User: My target is a DUF4269 domain-containing protein from Paenibacillaceae: MIDEWKNIEYLKSGTPTQMEVYQLLKKHKLLELLQDYSPILVGTVPIGVHIQSSDLDIICEVRNFEKFEKAVKAHFKHLADFSFIRRVVEGIERVKINFTIEGWPIEIFGQNKPTHEQNGFIHMIIEDRMLKLFGKQFKEQIIKLKREGLKTEPAFANLLQLEGDPYLTLLEMSNWTDEELKNNYRI
The starting nanobody, numbered sequentially along its chain, is: EVQLLESGGGLVQPGGSLRLSCAASGRTDDIYRMAWFRQAPGKERELVSEIRFDGGIYYADSVKGRFTISRDNSKNTLYLQMNSLKPEDTAVYYCNAVESTHLARDIYWGQGTLVTVSS

Predicted complex (target, then binder):
């Protein structure tokens, strides 16, 4: 299951935008340059709910933040809009790198946690699961809400009429059965 | 990054009023919640009041009816109107913001502003 998402070959058989992203990532070797950090492309492009303003998100497992910082700066510091921000939040260290390639904003997020256990992966998986479970009309409504200005997780929460913080609620729902998910959604 | 700057603390007599402000600057687009916390000497930091991006508001029982939280979105500023102040309200008051994204939660704190309620 997670091995299915670790490579980007699935993008080749998708939408024109997914093919464009495949070609961009291969041309610039982004995942290959990050190969020591278990990189996974996450977010909306992999699951087909991207819009024109969407960015690209790559999550990484980072154990040595100083070594990671040196490697990332050597590979990407010259790129447009490059930034590197390292923070500790509630005792948990994380790093964000941003830059732009060929008009695509890219964010790399690093944390000392396996990439399949990171929020970015869990969000993508529960969202993909719901898209498959609820079908084309549901997907079209998500995209409509995003074009009206909602971020992805708020759009899911809006359509499903969920209360609370959409980002926390969707993480909790990742533990629900398909039947529990279906019981929460109508039409 | 989000930066939070509190102001409006000071010395006031019991029964008096103060208005705290917290100016948020930097990247504020993903802020899900802003809140006021307080910490009295020798005690743990406690939630006083919060306001969510959808307008939901919470007050701790100890301040309900006396404190009013509000937000001016045009100025990215959070307020706490504190009326009928009691010596028990003496604390350092902290502004707090939570940013939520699909990748992570980030939590930001201001440096705090001292409120002293004393005769």
């Amino acid at each position: 299951m997670i091995d299915e998402w670790k490579n980007i070959e699935y993008l080749k058989s998708g939408t024109p935008t997914q093919m464009e992203v495949y070609q961009l990532l291969k041309k610039h070797k982004l995942l290959e340059l990050l190969q020591d950090y278990s990189p996974i492309l996450v977010g909306t492009v992999p699951i087909g709910v991207h819009i024109q303003s969407s960015d690209l998100d790559i999550i990484c497992e980072v154990r040595n933040f100083e070594k990671f910082e040196k490697a990332v700066k050597a590979h990407f510091k010259h790129l447009a809009d490059f930034s590197f921000i390292r923070r500790v939040v509630e005792g948990i260290e994380r790093v964000k790198i941003n830059f732009t390639i060929e008009g695509w904003p890219i964010e790399i997020f690093g944390q000392n946690k396996p990439t399949h256990e990171q929020n970015g992966f869990i969000h993508m998986i529960i969202e993909d699961r719901m898209l498959k479970l609820f079908g084309k009309q549901f997907k079209e409504q998500i995209i409509k809400l995003k074009r009206e200005g909602l971020k992805t997780e708020p759009a899911f929460a809006n359509l499903l009429q969920l209360e609370g913080d959409p980002y926390l609620t969707l993480l909790e729902m990742s533990n629900w059965t398909d039947e529990e998910l279906k019981n929460n959604y109508r039409i | 990054e989000v930066q939070l700057l509190e102001s409006g603390g000071g010395l006031v007599q019991p029964g008096g009023s103060l208005r705290l402000s917290c100016a948020a600057s930097g990247r504020t687009d993903d802020i899900y919640r802003m809140a006021w916390f307080r910490q009295a000497p020798g005690k743990e930091r406690e939630l006083v009041s919060e306001i969510r991006f959808d307008g939901g508001i919470y007050y701790a029982d100890s301040v309900k009816g006396r404190f009013t939280i509000s937000r001016d979105n045009s100025k990215n500023t959070l307020y706490l109107q504190m009326n009928s102040l009691k010596p028990e309200d003496t604390a350092v008051y902290y502004c707090n913001a939570v940013e939520s994204t699909h990748l992570a939660r980030d939590i930001y704190w201001g440096q705090g502003t001292l409120v002293t309620v004393s005769s």
How does it sit?

Reply: All structures and binding effects here are computed, not measured. CDR3 makes most of the contacts. Its His102 hydrogen-bonds to target Asp57 and Gly120, while Leu103 and Ala104 lie against target Phe109. Arg105 pairs with target Asp165, and Asp106 with target Arg87, Arg94 and Lys96. In CDR1, Asp30 pairs with target Lys151. This design is the initial reference for comparison.

User: What does Asp106→Pro do?

Reply: It is expected to hurt. Proline trades three salt bridges for a contact with target Val89, and neighboring Ile107 loses its contacts too. That basic patch probably wants an acidic partner, though proline may also distort the loop.

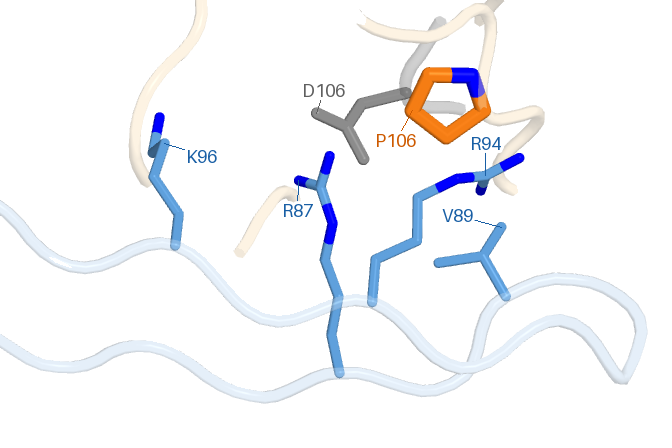
Asp106→Pro (old side chain gray, new orange) beside target Arg87, Val89, Arg94 and Lys96 (blue). These views use one predicted model apiece and draw its polar contacts as dashes; the description keeps to bonds found in a majority of the models.

User: And Leu103→Ile + Ala104→His + Ile107→Tyr?

Reply: This variant is expected to help and becomes the reference. Ile103 adds nonpolar contacts with target Val42 and Ile59. His104 reaches target Lys96 and hydrogen-bonds to target Glu107, while the binder's Tyr107 gains a hydrogen bond to target Glu90. Any of the three could contribute.

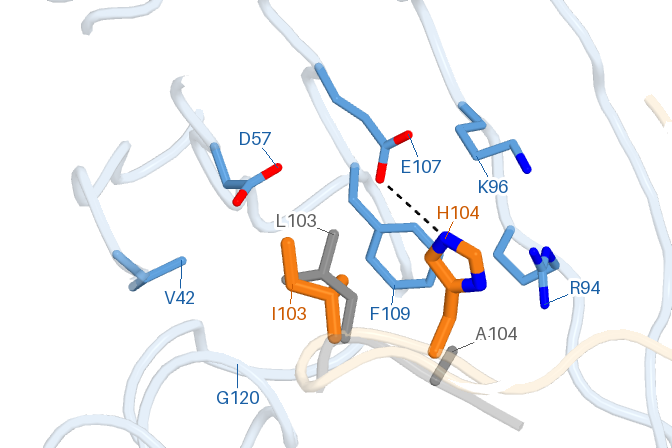
Leu103→Ile and Ala104→His near target Val42, Asp57, Lys96, Glu107 and Phe109.

User: What about Asp30→Ser + Glu99→Asp + Arg105→Asn?

Reply: Together they are expected to hurt badly. The three positions lose their salt bridges to target Lys151, Lys96 and Asp165, respectively, although Asn105 keeps a backbone hydrogen bond to target Arg94. Losing so much charge pairing at once is a plausible cause.

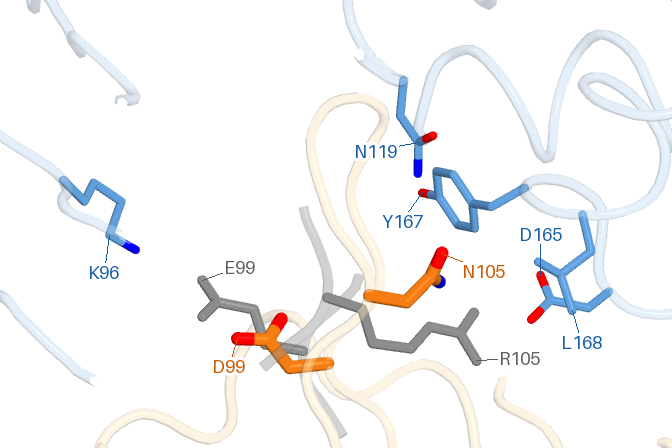
Arg105→Asn and Glu99→Asp near target Lys96, Asp165 and Tyr167.

User: How does Asp30→Ala + Arg52→Glu + Ile103→Thr compare?

Reply: Little change is expected, so the reference stays. Ala30 drops the bridge to target Lys151, and position 52 in CDR2 makes no lasting contact either way. Thr103 leaves target Val42, Asp57 and Ile59 but touches Phe109 and Gly120. Apparently these losses are tolerable.

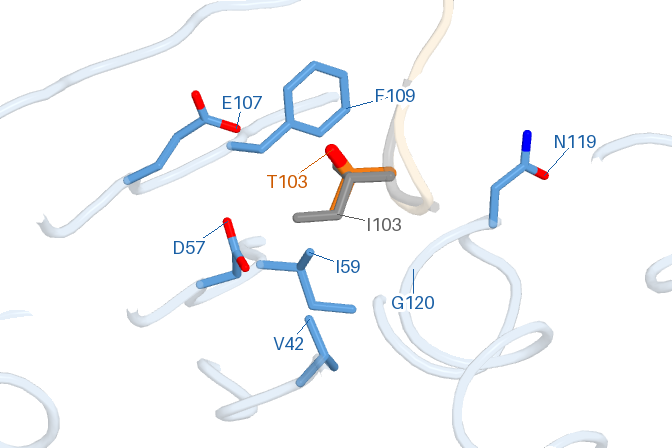
Ile103→Thr among target Val42, Ile59, Phe109 and Gly120.

User: Arg27→Glu + Tyr32→Pro + Asp106→Gln?

Reply: Expect this to hurt considerably. In CDR1, position 27 switches salt-bridge partners from target Glu107 to Lys96, and Pro32 loses touch with target Asp165 and Pro166. Neutral Gln106 forfeits all three bridges, again suggesting that charge matters there.

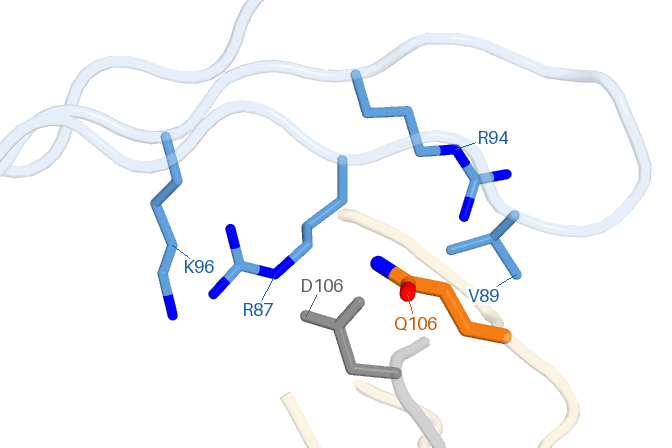
Asp106→Gln beside target Arg87, Val89, Arg94 and Lys96.

User: What about Tyr32→Val alone?

Reply: Predicted binding is about the same, and the reference stands. Valine rests against target Tyr167 instead of Asp165 and Pro166, so the ring seems dispensable. His104's hydrogen bond to target Glu107 also disappears without evident cost.

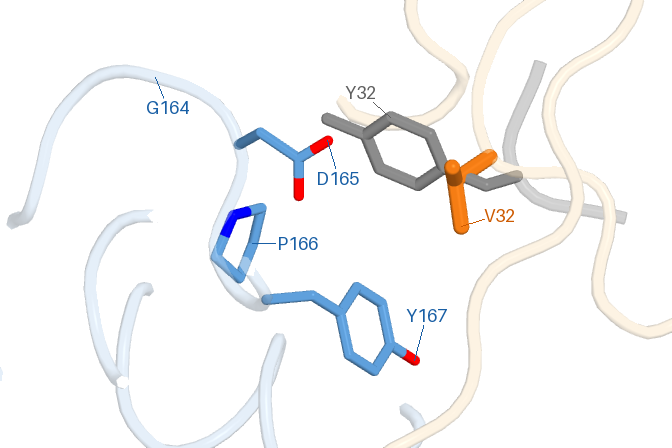
Tyr32→Val near target Asp165, Pro166 and Tyr167.

User: And Arg27→Ser + Thr101→Leu + Ile103→Leu?

Reply: That combination is expected to hurt. Ser27 gives up the bridge to target Glu107, while position 101 still only grazes the target. Leu103 misses target Val42 and Ile59, but so did the tolerated threonine, so that alone is a weak explanation.

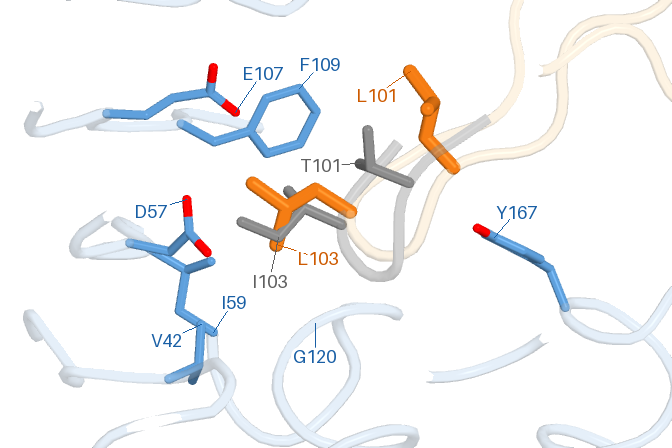
Ile103→Leu and Thr101→Leu near target Val42, Ile59, Phe109 and Tyr167.

User: What happens with Asp29→Arg + Tyr32→Arg + Arg105→His?

Reply: These are expected to hurt binding. Arg29 hydrogen-bonds to the backbone of target Gly149 but puts positive charge near target Lys151, and Arg32 shifts onto target Tyr167. His105 loses its bonds to target Arg94 and Asp165. Repulsion and lost pairing may both contribute.

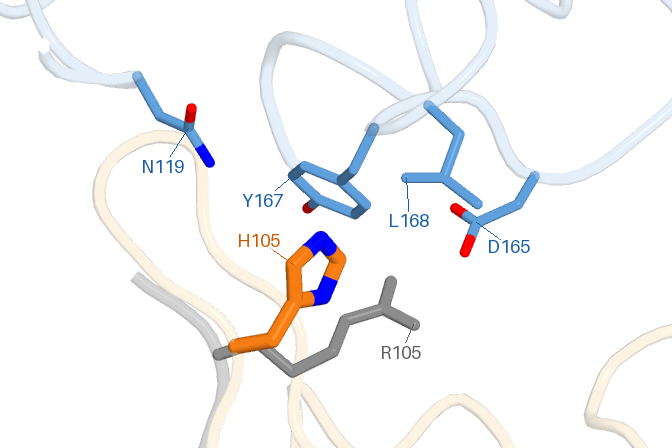
Arg105→His near target Asn119, Asp165, Tyr167 and Leu168.

User: Tyr32→Met + Phe53→Arg + His104→Val?

Reply: This variant is also expected to hurt. Met32 contacts target Tyr167, as the harmless valine did. Arg53 in CDR2 abandons target Pro154, and Val104 keeps target Phe109 but loses Lys96 and Glu107. The two lost rings at 53 and 104 are the likelier causes.

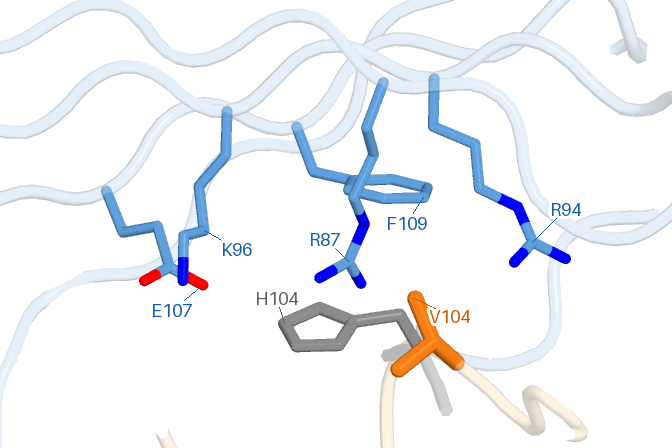
His104→Val beside target Lys96, Glu107 and Phe109.

User: How about Arg27→Lys + Arg105→Tyr + Tyr108→Pro?

Reply: They are expected to hurt a great deal. Tyr105 gains contacts with target Tyr167 and Leu168 but surrenders the bridge to Asp165. Lys27 loses target Glu107 despite keeping its charge, and Pro108 loses target Arg87. The new packing seems insufficient compensation.

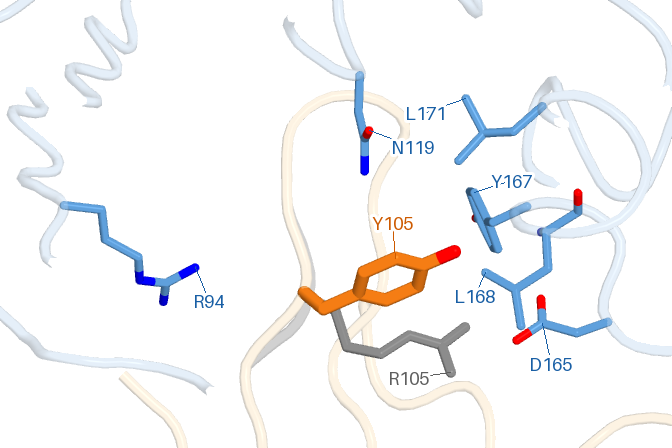
Arg105→Tyr near target Arg94, Asp165, Tyr167 and Leu168.

User: What does Ser100→Lys do?

Reply: It is expected to help, and the variant becomes the reference. Lysine keeps serine's contact with target Tyr167 and adds a salt bridge to target Asp165, while Arg105 switches from Asp165 to target Glu90. Both acids now have partners, which may explain the gain.

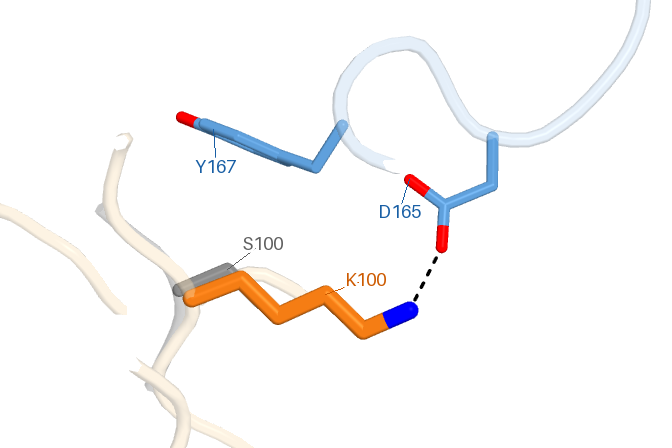
Ser100→Lys beside target Asp165 and Tyr167.

User: And Asp30→Val + Ile103→Leu + Tyr108→Val?

Reply: The trio is expected to hurt. Val30 loses target Lys151, although Asp29 takes over that bridge and Arg27 sits near the like-charged lysine. Leu103 again misses target Val42 and Ile59, and Val108 leaves target Arg87. The individual costs cannot be separated.

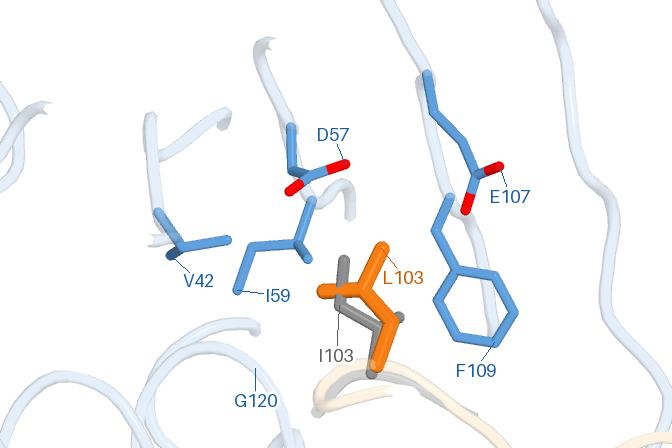
Ile103→Leu among target Val42, Asp57, Ile59 and Phe109.

User: What about Asp30→Asn + Phe53→Tyr + Arg105→Asn?

Reply: This set is expected to help and gives a new reference. Asn30 hydrogen-bonds to target Lys151, which Asp29 now pairs with. Tyr53 keeps target Pro154 but not Pro166, and Asn105 drops target Glu90 while retaining its backbone bond to Arg94. Binder Glu1 gains a bridge to target Lys96, and Lys100 a backbone bond to target Tyr167. Asn105 appeared earlier in a much poorer variant; perhaps it is affordable now because Lys100 covers target Asp165.

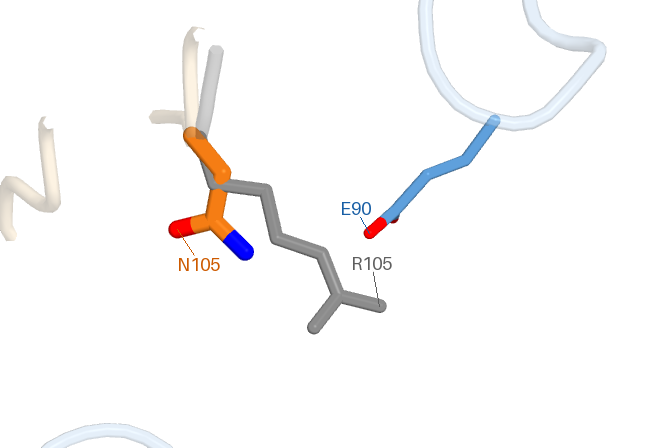
Arg105→Asn near target Glu90.

User: Glu99→Leu + His104→Leu + Tyr108→Asp?

Reply: Expect these to hurt. Asp108 gains a bridge to target Arg87, but Asp106 loses its bridge to target Lys96. Leu99 gives up a faint contact with that lysine, and Leu104 retains only target Phe109. A purely nonpolar residue at 104 may suit these partly charged surroundings poorly.

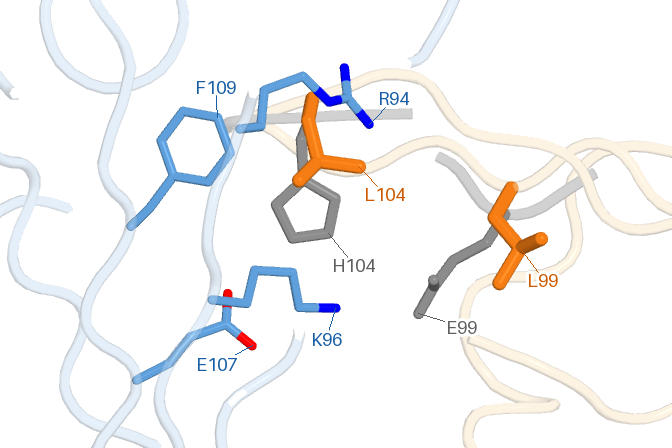
His104→Leu and Glu99→Leu near target Lys96, Glu107 and Phe109.

User: How does Lys100→Tyr + Ile103→Thr + His104→Ser fare?

Reply: It is expected to hurt severely. Tyr100 replaces the bridge to target Asp165 with a hydrogen bond. Thr103 loses target Val42 and Asp57, and Ser104 hydrogen-bonds to target Lys96 instead of Glu107. Since Thr103 was tolerated before, positions 100 and 104 are the stronger suspects.

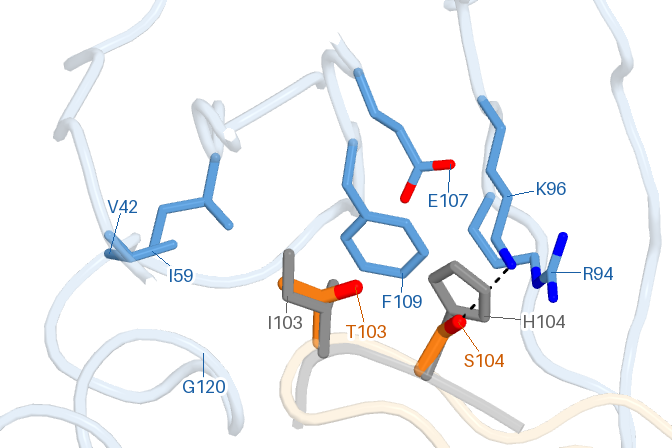
Ile103→Thr and His104→Ser near target Ile59, Lys96, Glu107 and Phe109.

User: And Lys100→Glu + Ile103→Thr + His104→Ser?

Reply: This too is expected to hurt greatly. Glu100 places negative charge beside target Asp165, Thr103 touches only target Phe109 and Gly120, and Ser104 again bonds to target Lys96. Repulsion is plausible, but the tyrosine version also suffers heavily, so the missing lysine or the shared mutations could be responsible.

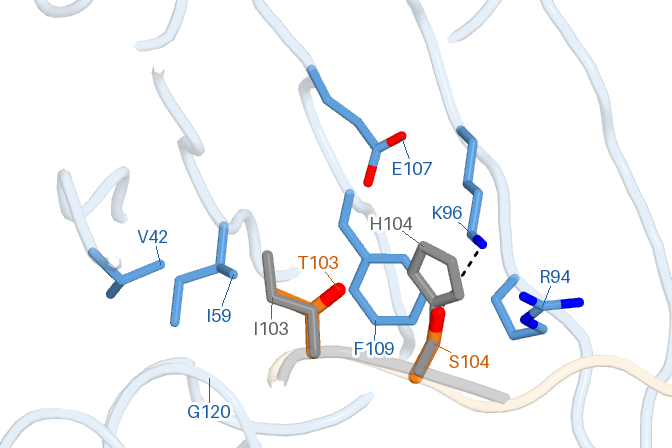
Ile103→Thr and His104→Ser near target Lys96, Glu107, Phe109 and Gly120.

User: Which design comes out best?

Reply: The one carrying Asp30→Asn + Phe53→Tyr + Ser100→Lys + Leu103→Ile + Ala104→His + Arg105→Asn + Ile107→Tyr. Its predicted binding is far better than the starting design's, and its interface is modelled with confidence.
Its sequence is: EVQLLESGGGLVQPGGSLRLSCAASGRTDNIYRMAWFRQAPGKERELVSEIRYDGGIYYADSVKGRFTISRDNSKNTLYLQMNSLKPEDTAVYYCNAVEKTHIHNDYYWGQGTLVTVSS

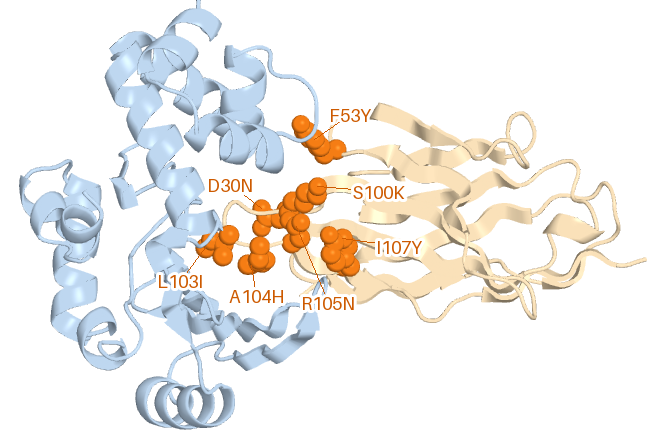
The final complex, with the target pale blue, the binder pale orange and the mutated side chains as orange spheres.

User: What does this target want from a binder?

Reply: The predictions favor a CDR3 with well-placed charges: aspartate at 106 for target Arg87, Arg94 and Lys96, and lysine at 100 for target Asp165. Single mutations support both.

With less certainty, they favor isoleucine at 103 against target Val42, Ile59 and Phe109, histidine at 104 between target Lys96 and Glu107, and tyrosine at 107 for target Glu90. His102 holds target Asp57 and Gly120 but is never varied. Outside CDR3, an aromatic at 53 suits target Pro154, and acidic or polar residues at 29 and 30 suit target Lys151. Position 32 accepts valine.

The predictions argue against neutralizing 106, leaving target Asp165 without a positive partner, putting like charges beside it or target Lys151, and replacing His104 with a small or purely nonpolar residue.